Substitutions in a nanobody against SpeD

A tryptophan on a strand of SpeD is the most distinctive residue of this binding site, which also takes in a neighbouring helix and nearby loops. The binder is a nanobody of 121 residues. All structures and outcomes here are computed predictions, and none has been tested by experiment.

Target sequence: MKHVLFNLKDCLPCNCGSTLLDDEEFVKETLIEAAKIGKLEVLKVETHKFDPQGVTGFALLAESHISIHTWPEDNLARCDLFSCNPDTDYKAVINYMQGRFNSAEVKRWSCNRS

Starting nanobody: EVQLVESGGGLVQPGRSLTLSCAASGFTFPIDEATWYRQAPGKQRELVAFIWTRGTFYADSVKGRFTISRDNAKNSIYLQMNSLRPEDTALYYCAAEEDDDDDYYEPIEYWGQGTQVTVSS

Numbering runs sequentially along each chain and follows no antibody scheme. At the start, CDR2 lies over the target helix from Lys91 to Arg100, and CDR3 follows the strand that carries the target's Trp109. The starting nanobody is the first working design, the best so far, on which each mutant is built.

The first mutant carries Y105T and P107D in CDR3. Binder Tyr105 rests on target Ser110 and pairs with its backbone, while binder Pro107 sits against target Arg108. This variant is predicted to bind SpeD less well than the working design. It has no reliable placement, so its contacts cannot be read. Losing both an aromatic ring and a rigid proline may loosen the loop.

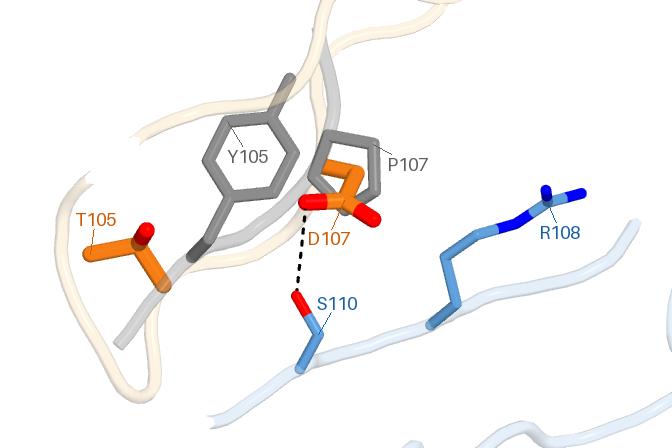
P107D and Y105T beside target Arg108 and Ser110, with old side chains in gray, new ones in orange and target residues in blue. Only one of the repeated predictions is pictured each time, with dashes for its possible hydrogen bonds; the text follows the consensus of the predictions, so the two can differ.

The next mutant combines R54G and F57Y in CDR2 with P107E. Binder Arg54 forms a salt bridge with target Asp89 and leans on target Lys39. Binder Phe57 covers target Tyr96 and Gly99, and the proline meets target Arg108. The mutant is expected to underperform the working design. The glycine only grazes Asp89, the tyrosine keeps Tyr96 but not Gly99, and the glutamate stays against Arg108 and adds a backbone hydrogen bond. The lost salt bridge may outweigh that gain.

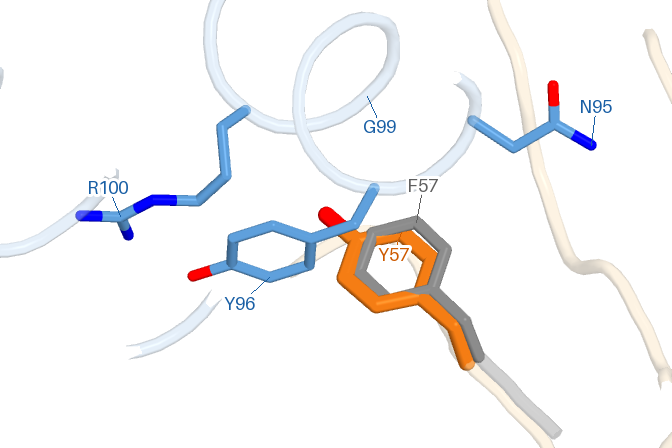
F57Y with target Asn95, Tyr96, Gly99 and Arg100.

F57Y now comes with E33D in CDR1 and E109Q in CDR3. Binder Glu33 only brushes target Lys91, binder Glu109 has no steady partner, and the phenylalanine lies on target Tyr96 and Gly99. With these substitutions in place, SpeD is predicted to be engaged better, and the mutant becomes the working design. Binder Asp33 settles against Lys91 in a salt bridge, the tyrosine keeps the phenylalanine's contacts, and the glutamine grazes target Arg108. Binder Glu97 and Asp99 also gain polar contacts with Lys91, and Asp99 hydrogen-bonds to target Tyr90. The shorter acid may help gather negative charge around the lysine, though no substitution is tested alone.

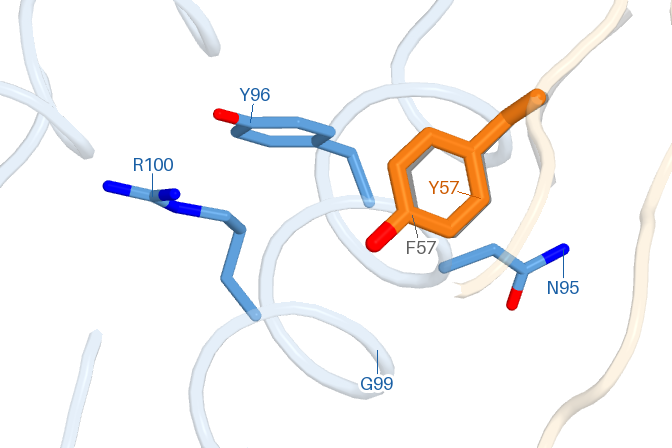
F57Y beside target Tyr96 and Gly99, with Asn95 and Arg100 also drawn.

Y57F, P107E and Q109E follow. The tyrosine lies on target Tyr96 and Gly99, the proline now rests on target Arg108 and Trp109, and the glutamine skims Arg108. In the prediction, this variant is a far worse binder than the working design, and it finds no dependable pose. Two substitutions merely restore starting residues, so Asp33 seems unable to sustain the improvement in this company.

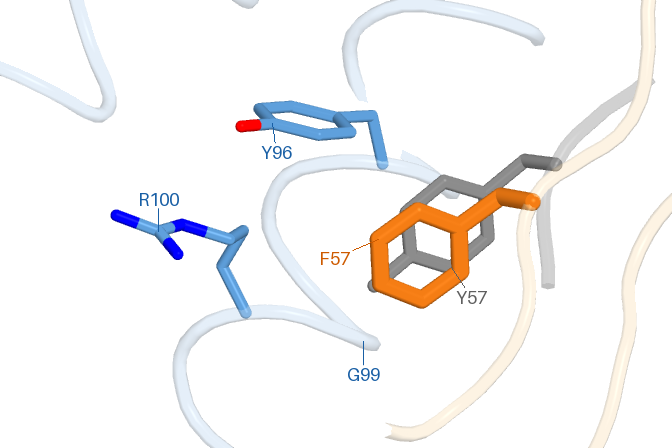
Y57F with target Tyr96, Gly99 and Arg100.

Another mutant pairs F50R in CDR2 with Q109Y. Binder Phe50 lies across target Ala92, Asn95 and Tyr96, while binder Gln109 hardly reaches target Arg108. This binder is predicted to outperform the working design by a wide margin, and both substitutions are carried forward.

Binder Arg50 lies along target Asn95 and Gln98 and hydrogen-bonds to both. Binder Tyr109 rests on target Glu105 and bonds to the backbone of target Val106. The whole nanobody shifts: its Thr35 and Tyr37 give up their bonds to Asn95 and Gln98, while its Asp32, Tyr37 and Lys43 reach target Lys91, Ala104 and Asn15, respectively. A long hydrogen-bond donor probably suits the helix amides better than a phenyl ring does, and tyrosine offers the strand both a flat surface and a hydroxyl. The credit belongs to the pair.

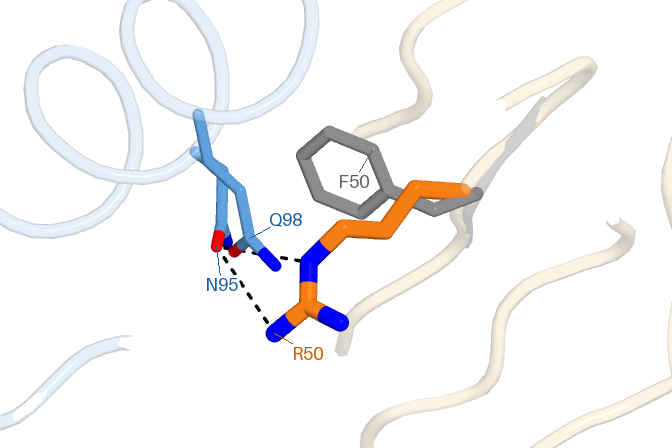
F50R with target Asn95 and Gln98, the old binder laid onto the new pose.

Y57R is tried with D99W in CDR3. In the shifted pose, binder Tyr57 lies against target Tyr96, Gly99 and Arg100 and bonds to the backbone of the latter two. Binder Asp99 only skims target Lys91 and Arg108. With this pair in place, modelled binding is far weaker than for the working design, and no clear pose emerges. Arginine may fail to reproduce the ring's fit at the helix end, or the bulky tryptophan may disturb CDR3.

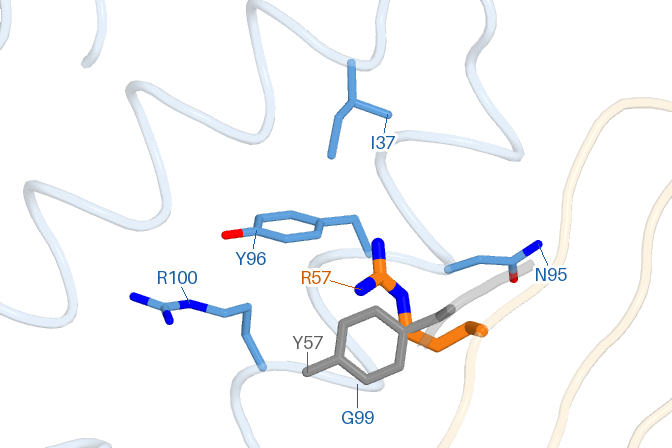
Y57R with target Ile37, Asn95, Tyr96, Gly99 and Arg100.

Y105Q, P107D and Y109L all fall in CDR3. Binder Tyr105 now pairs backbones with target Arg108, binder Pro107 brushes target Val106, and binder Tyr109 holds target Glu105 and Val106. The variant is computed to be a much poorer binder than the working design. The aspartate gains a salt bridge and a backbone bond with Arg108, but the glutamine and leucine make only glancing contact with the strand. The pose moves, and the framework trades its hold on target Asn15 for other contacts. The new salt bridge apparently cannot repay these losses.

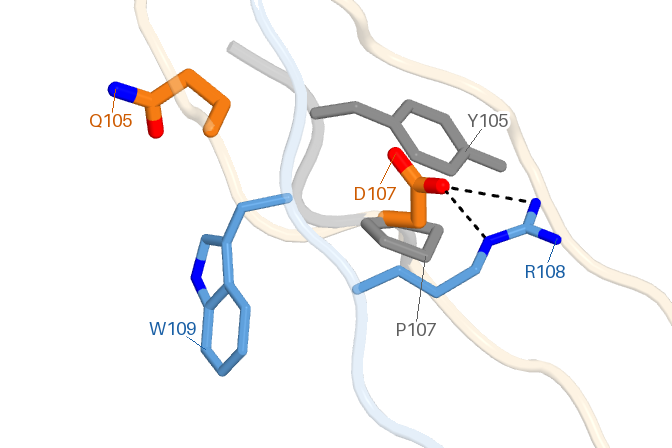
Y105Q and P107D with target Arg108 and Trp109, the old binder laid onto the new pose.

R50T and Y105E replace the arginine bonded to target Asn95 and Gln98 and the tyrosine paired with the backbone of target Arg108. This binder is predicted to fall far short of the working design, with no trustworthy placement. Threonine is probably too short to span both amides, and the glutamate adds charge to an already acidic loop.

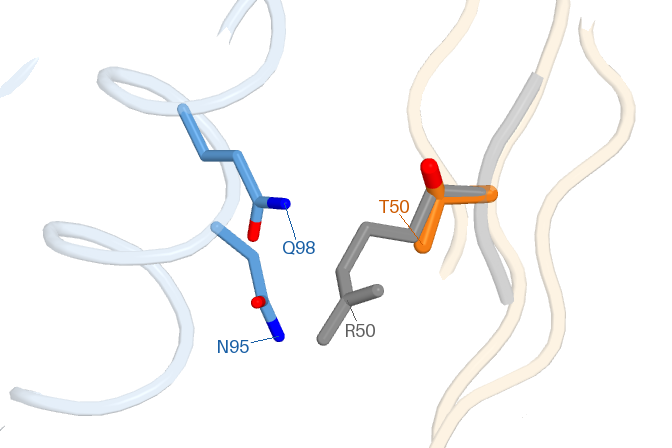
R50T with target Asn95 and Gln98, the mutant laid onto the earlier pose.

The next mutant carries D99Q, D103Q and Y109W. Binder Asp99 lightly touches target Lys91 and Arg108, binder Asp103 grazes target Ser110, and the tyrosine engages target Glu105 and Val106. With these in place, the target is expected to be held far less well than by the working design. The pose is uncertain. Tryptophan is aromatic but lacks the hydroxyl, and removing two acids may also weaken attraction to the target's basic residues.

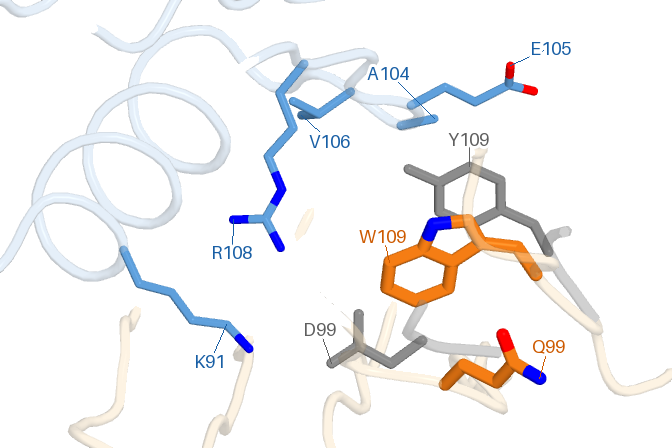
Y109W and D99Q with target Lys91, Ala104, Glu105, Val106 and Arg108, the mutant laid onto the earlier pose.

Y57D and P107T change the ring that covers target Tyr96, Gly99 and Arg100 and the proline that skims target Val106. This variant is a far worse predicted binder than the working design and cannot be placed reliably. An acid near Arg100 might seem attractive, but aspartate has neither the reach nor the surface of tyrosine. Losing the proline may contribute too.

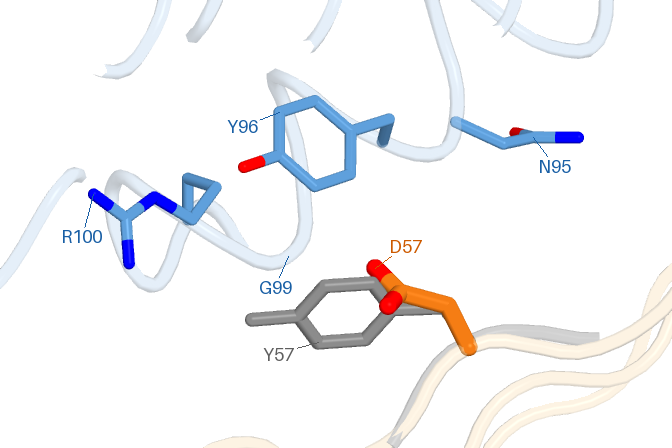
Y57D with target Asn95, Tyr96, Gly99 and Arg100, the mutant laid onto the earlier pose.

R50F comes with D101Y in CDR3. The arginine bonds to target Asn95 and Gln98, whereas binder Asp101 has no lasting contact. The mutant is modelled as greatly underperforming the working design, and its pose is unresolved. Since only the arginine touches the target steadily, its loss is the likelier cause. Binder Tyr109 is still present and does not appear sufficient.

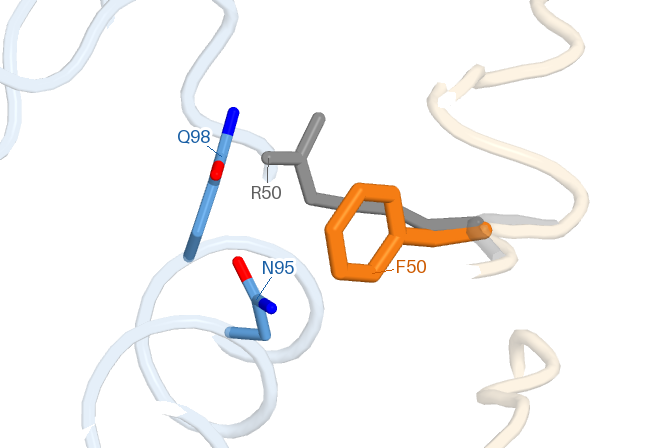
R50F with target Asn95 and Gln98, the mutant laid onto the earlier pose.

R50Y and W52Q in CDR2 are joined by D103Y. The arginine holds target Asn95 and Gln98, binder Trp52 covers target Lys91, Ala92 and Asn95, and the aspartate brushes target Ser110. With all three in place, predicted binding drops far below that of the working design. No firm pose is found, plausibly because two neighbouring supports on the helix go at once.

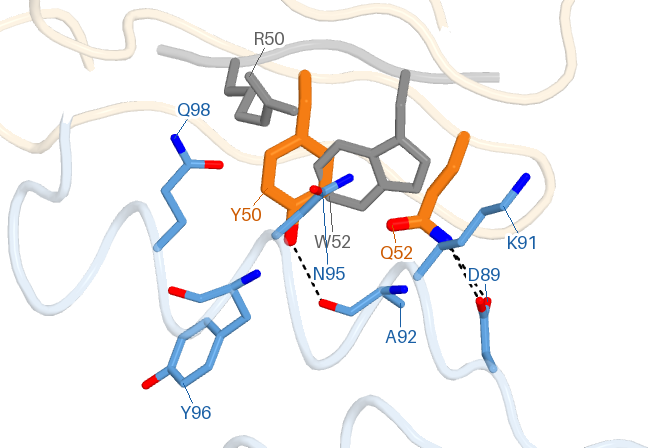
R50Y and W52Q with target Asp89, Lys91, Ala92, Asn95, Tyr96 and Gln98.

F29N in CDR1 accompanies R50F and Y109E. Binder Phe29 has no steady target contact, the arginine bonds to target Asn95 and Gln98, and the tyrosine meets target Glu105 and Val106. The variant is expected to bind far worse than the working design. The asparagine finds no partner, the new phenylalanine lies on target Lys91, Ala92 and Asn95, and the glutamate just reaches target Arg108. Binder Thr35 and Tyr37 regain their original hydrogen bonds. This return toward the starting arrangement suggests that binder positions 50 and 109 together set the pose.

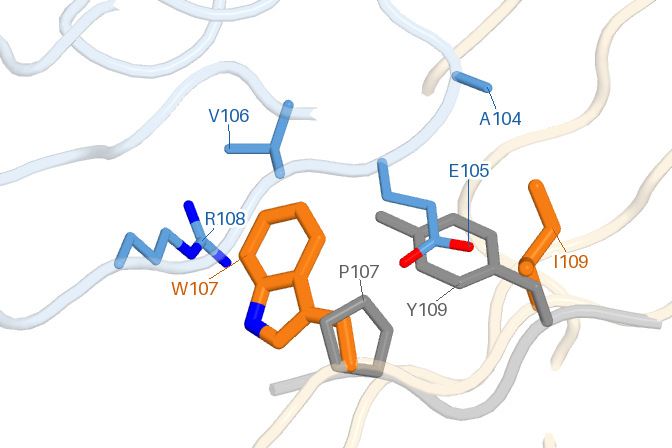
P107W and Y109I with target Ala104, Glu105, Val106 and Arg108, the mutant laid onto the earlier pose.



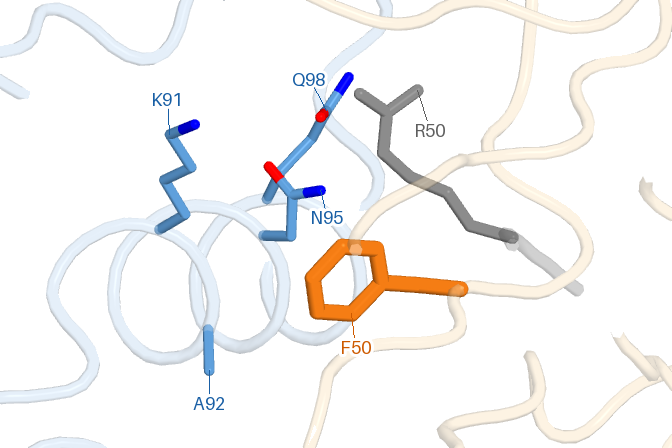
R50F with target Lys91, Ala92, Asn95 and Gln98.

R50N and Y109N put asparagine in place of the arginine on target Asn95 and Gln98 and the tyrosine on target Glu105 and Val106. With these substitutions, SpeD is predicted to be engaged far more weakly than by the working design, in no definite pose. Asparagine can form hydrogen bonds but probably lacks the length needed at these positions.

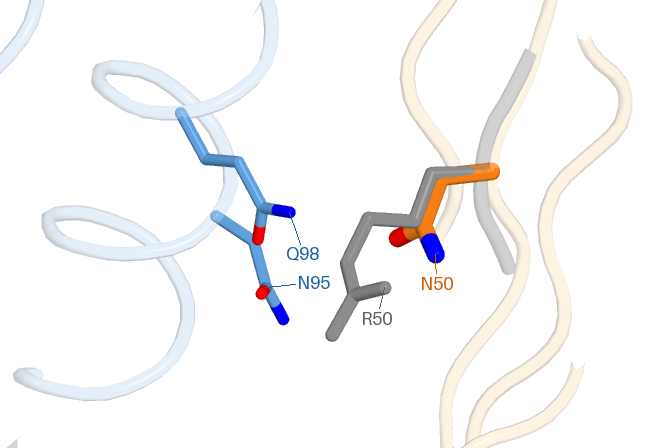
R50N with target Asn95 and Gln98, the mutant laid onto the earlier pose.

Y57F and Y109E alter the tyrosines that bond to the target backbone, one at Gly99 and Arg100 and the other at Val106. This variant is computed to bind far worse than the working design and has no settled placement. Phenylalanine keeps the ring but loses the hydroxyl, and glutamate may be repelled by target Glu105. The two effects cannot be separated.

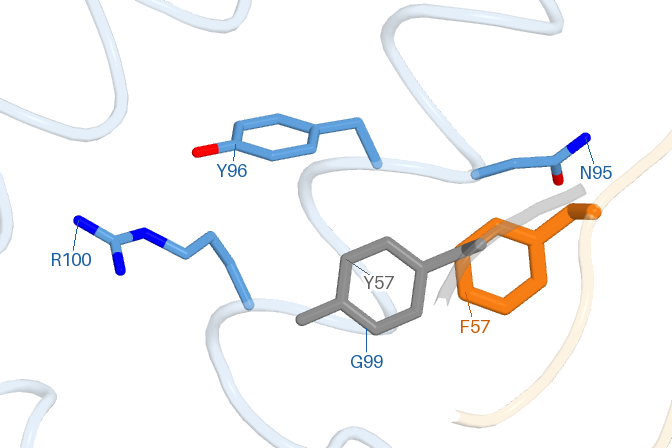
Y57F with target Asn95, Tyr96, Gly99 and Arg100.

One mutant, made just before the one with F29N, carries D103Q, P107W and Y109I. The aspartate and proline only graze target Ser110 and Val106, while the tyrosine holds target Glu105 and Val106. It is predicted to fall far behind the working design and has no reliable pose. Isoleucine cannot supply a side-chain hydrogen bond, and tryptophan may reshape the loop.

The best design overall is the one reached with F50R and Q109Y. It differs from the start by E33D, F50R, F57Y and E109Y, and is predicted to bind far better, with a confidently modelled interface.

Final nanobody: EVQLVESGGGLVQPGRSLTLSCAASGFTFPIDDATWYRQAPGKQRELVARIWTRGTYYADSVKGRFTISRDNAKNSIYLQMNSLRPEDTALYYCAAEEDDDDDYYEPIYYWGQGTQVTVSS

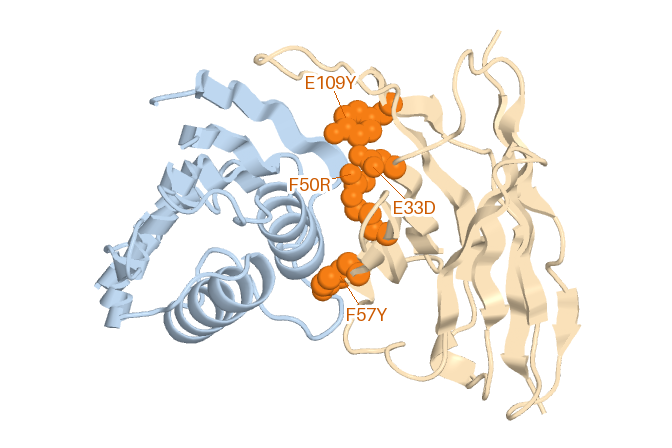
The final complex, with SpeD in pale blue, the nanobody in pale orange and the side chains that differ from the start as orange spheres.

The predictions favor a binder that holds both the helix and the strand of SpeD. On the helix, they favor a long hydrogen-bond donor, Arg50, for target Asn95 and Gln98, with the broad ring of binder Trp52 alongside. Short acids at binder positions 32 and 33 suit target Lys91. Tyrosine suits binder positions 57 and 109, where it both packs and bonds to the target backbone. The framework shares the load, with binder Arg45 and Asp60 forming salt bridges to target Asp10 and Arg100.

The predictions argue against short or aromatic replacements for binder Arg50, and against giving up the ring or hydroxyl of either tyrosine. Every mutant that replaces binder Pro107 or Tyr105 also fares worse, even when it gains a salt bridge. Because all substitutions come in groups, these preferences are inferences from the pattern across mutants.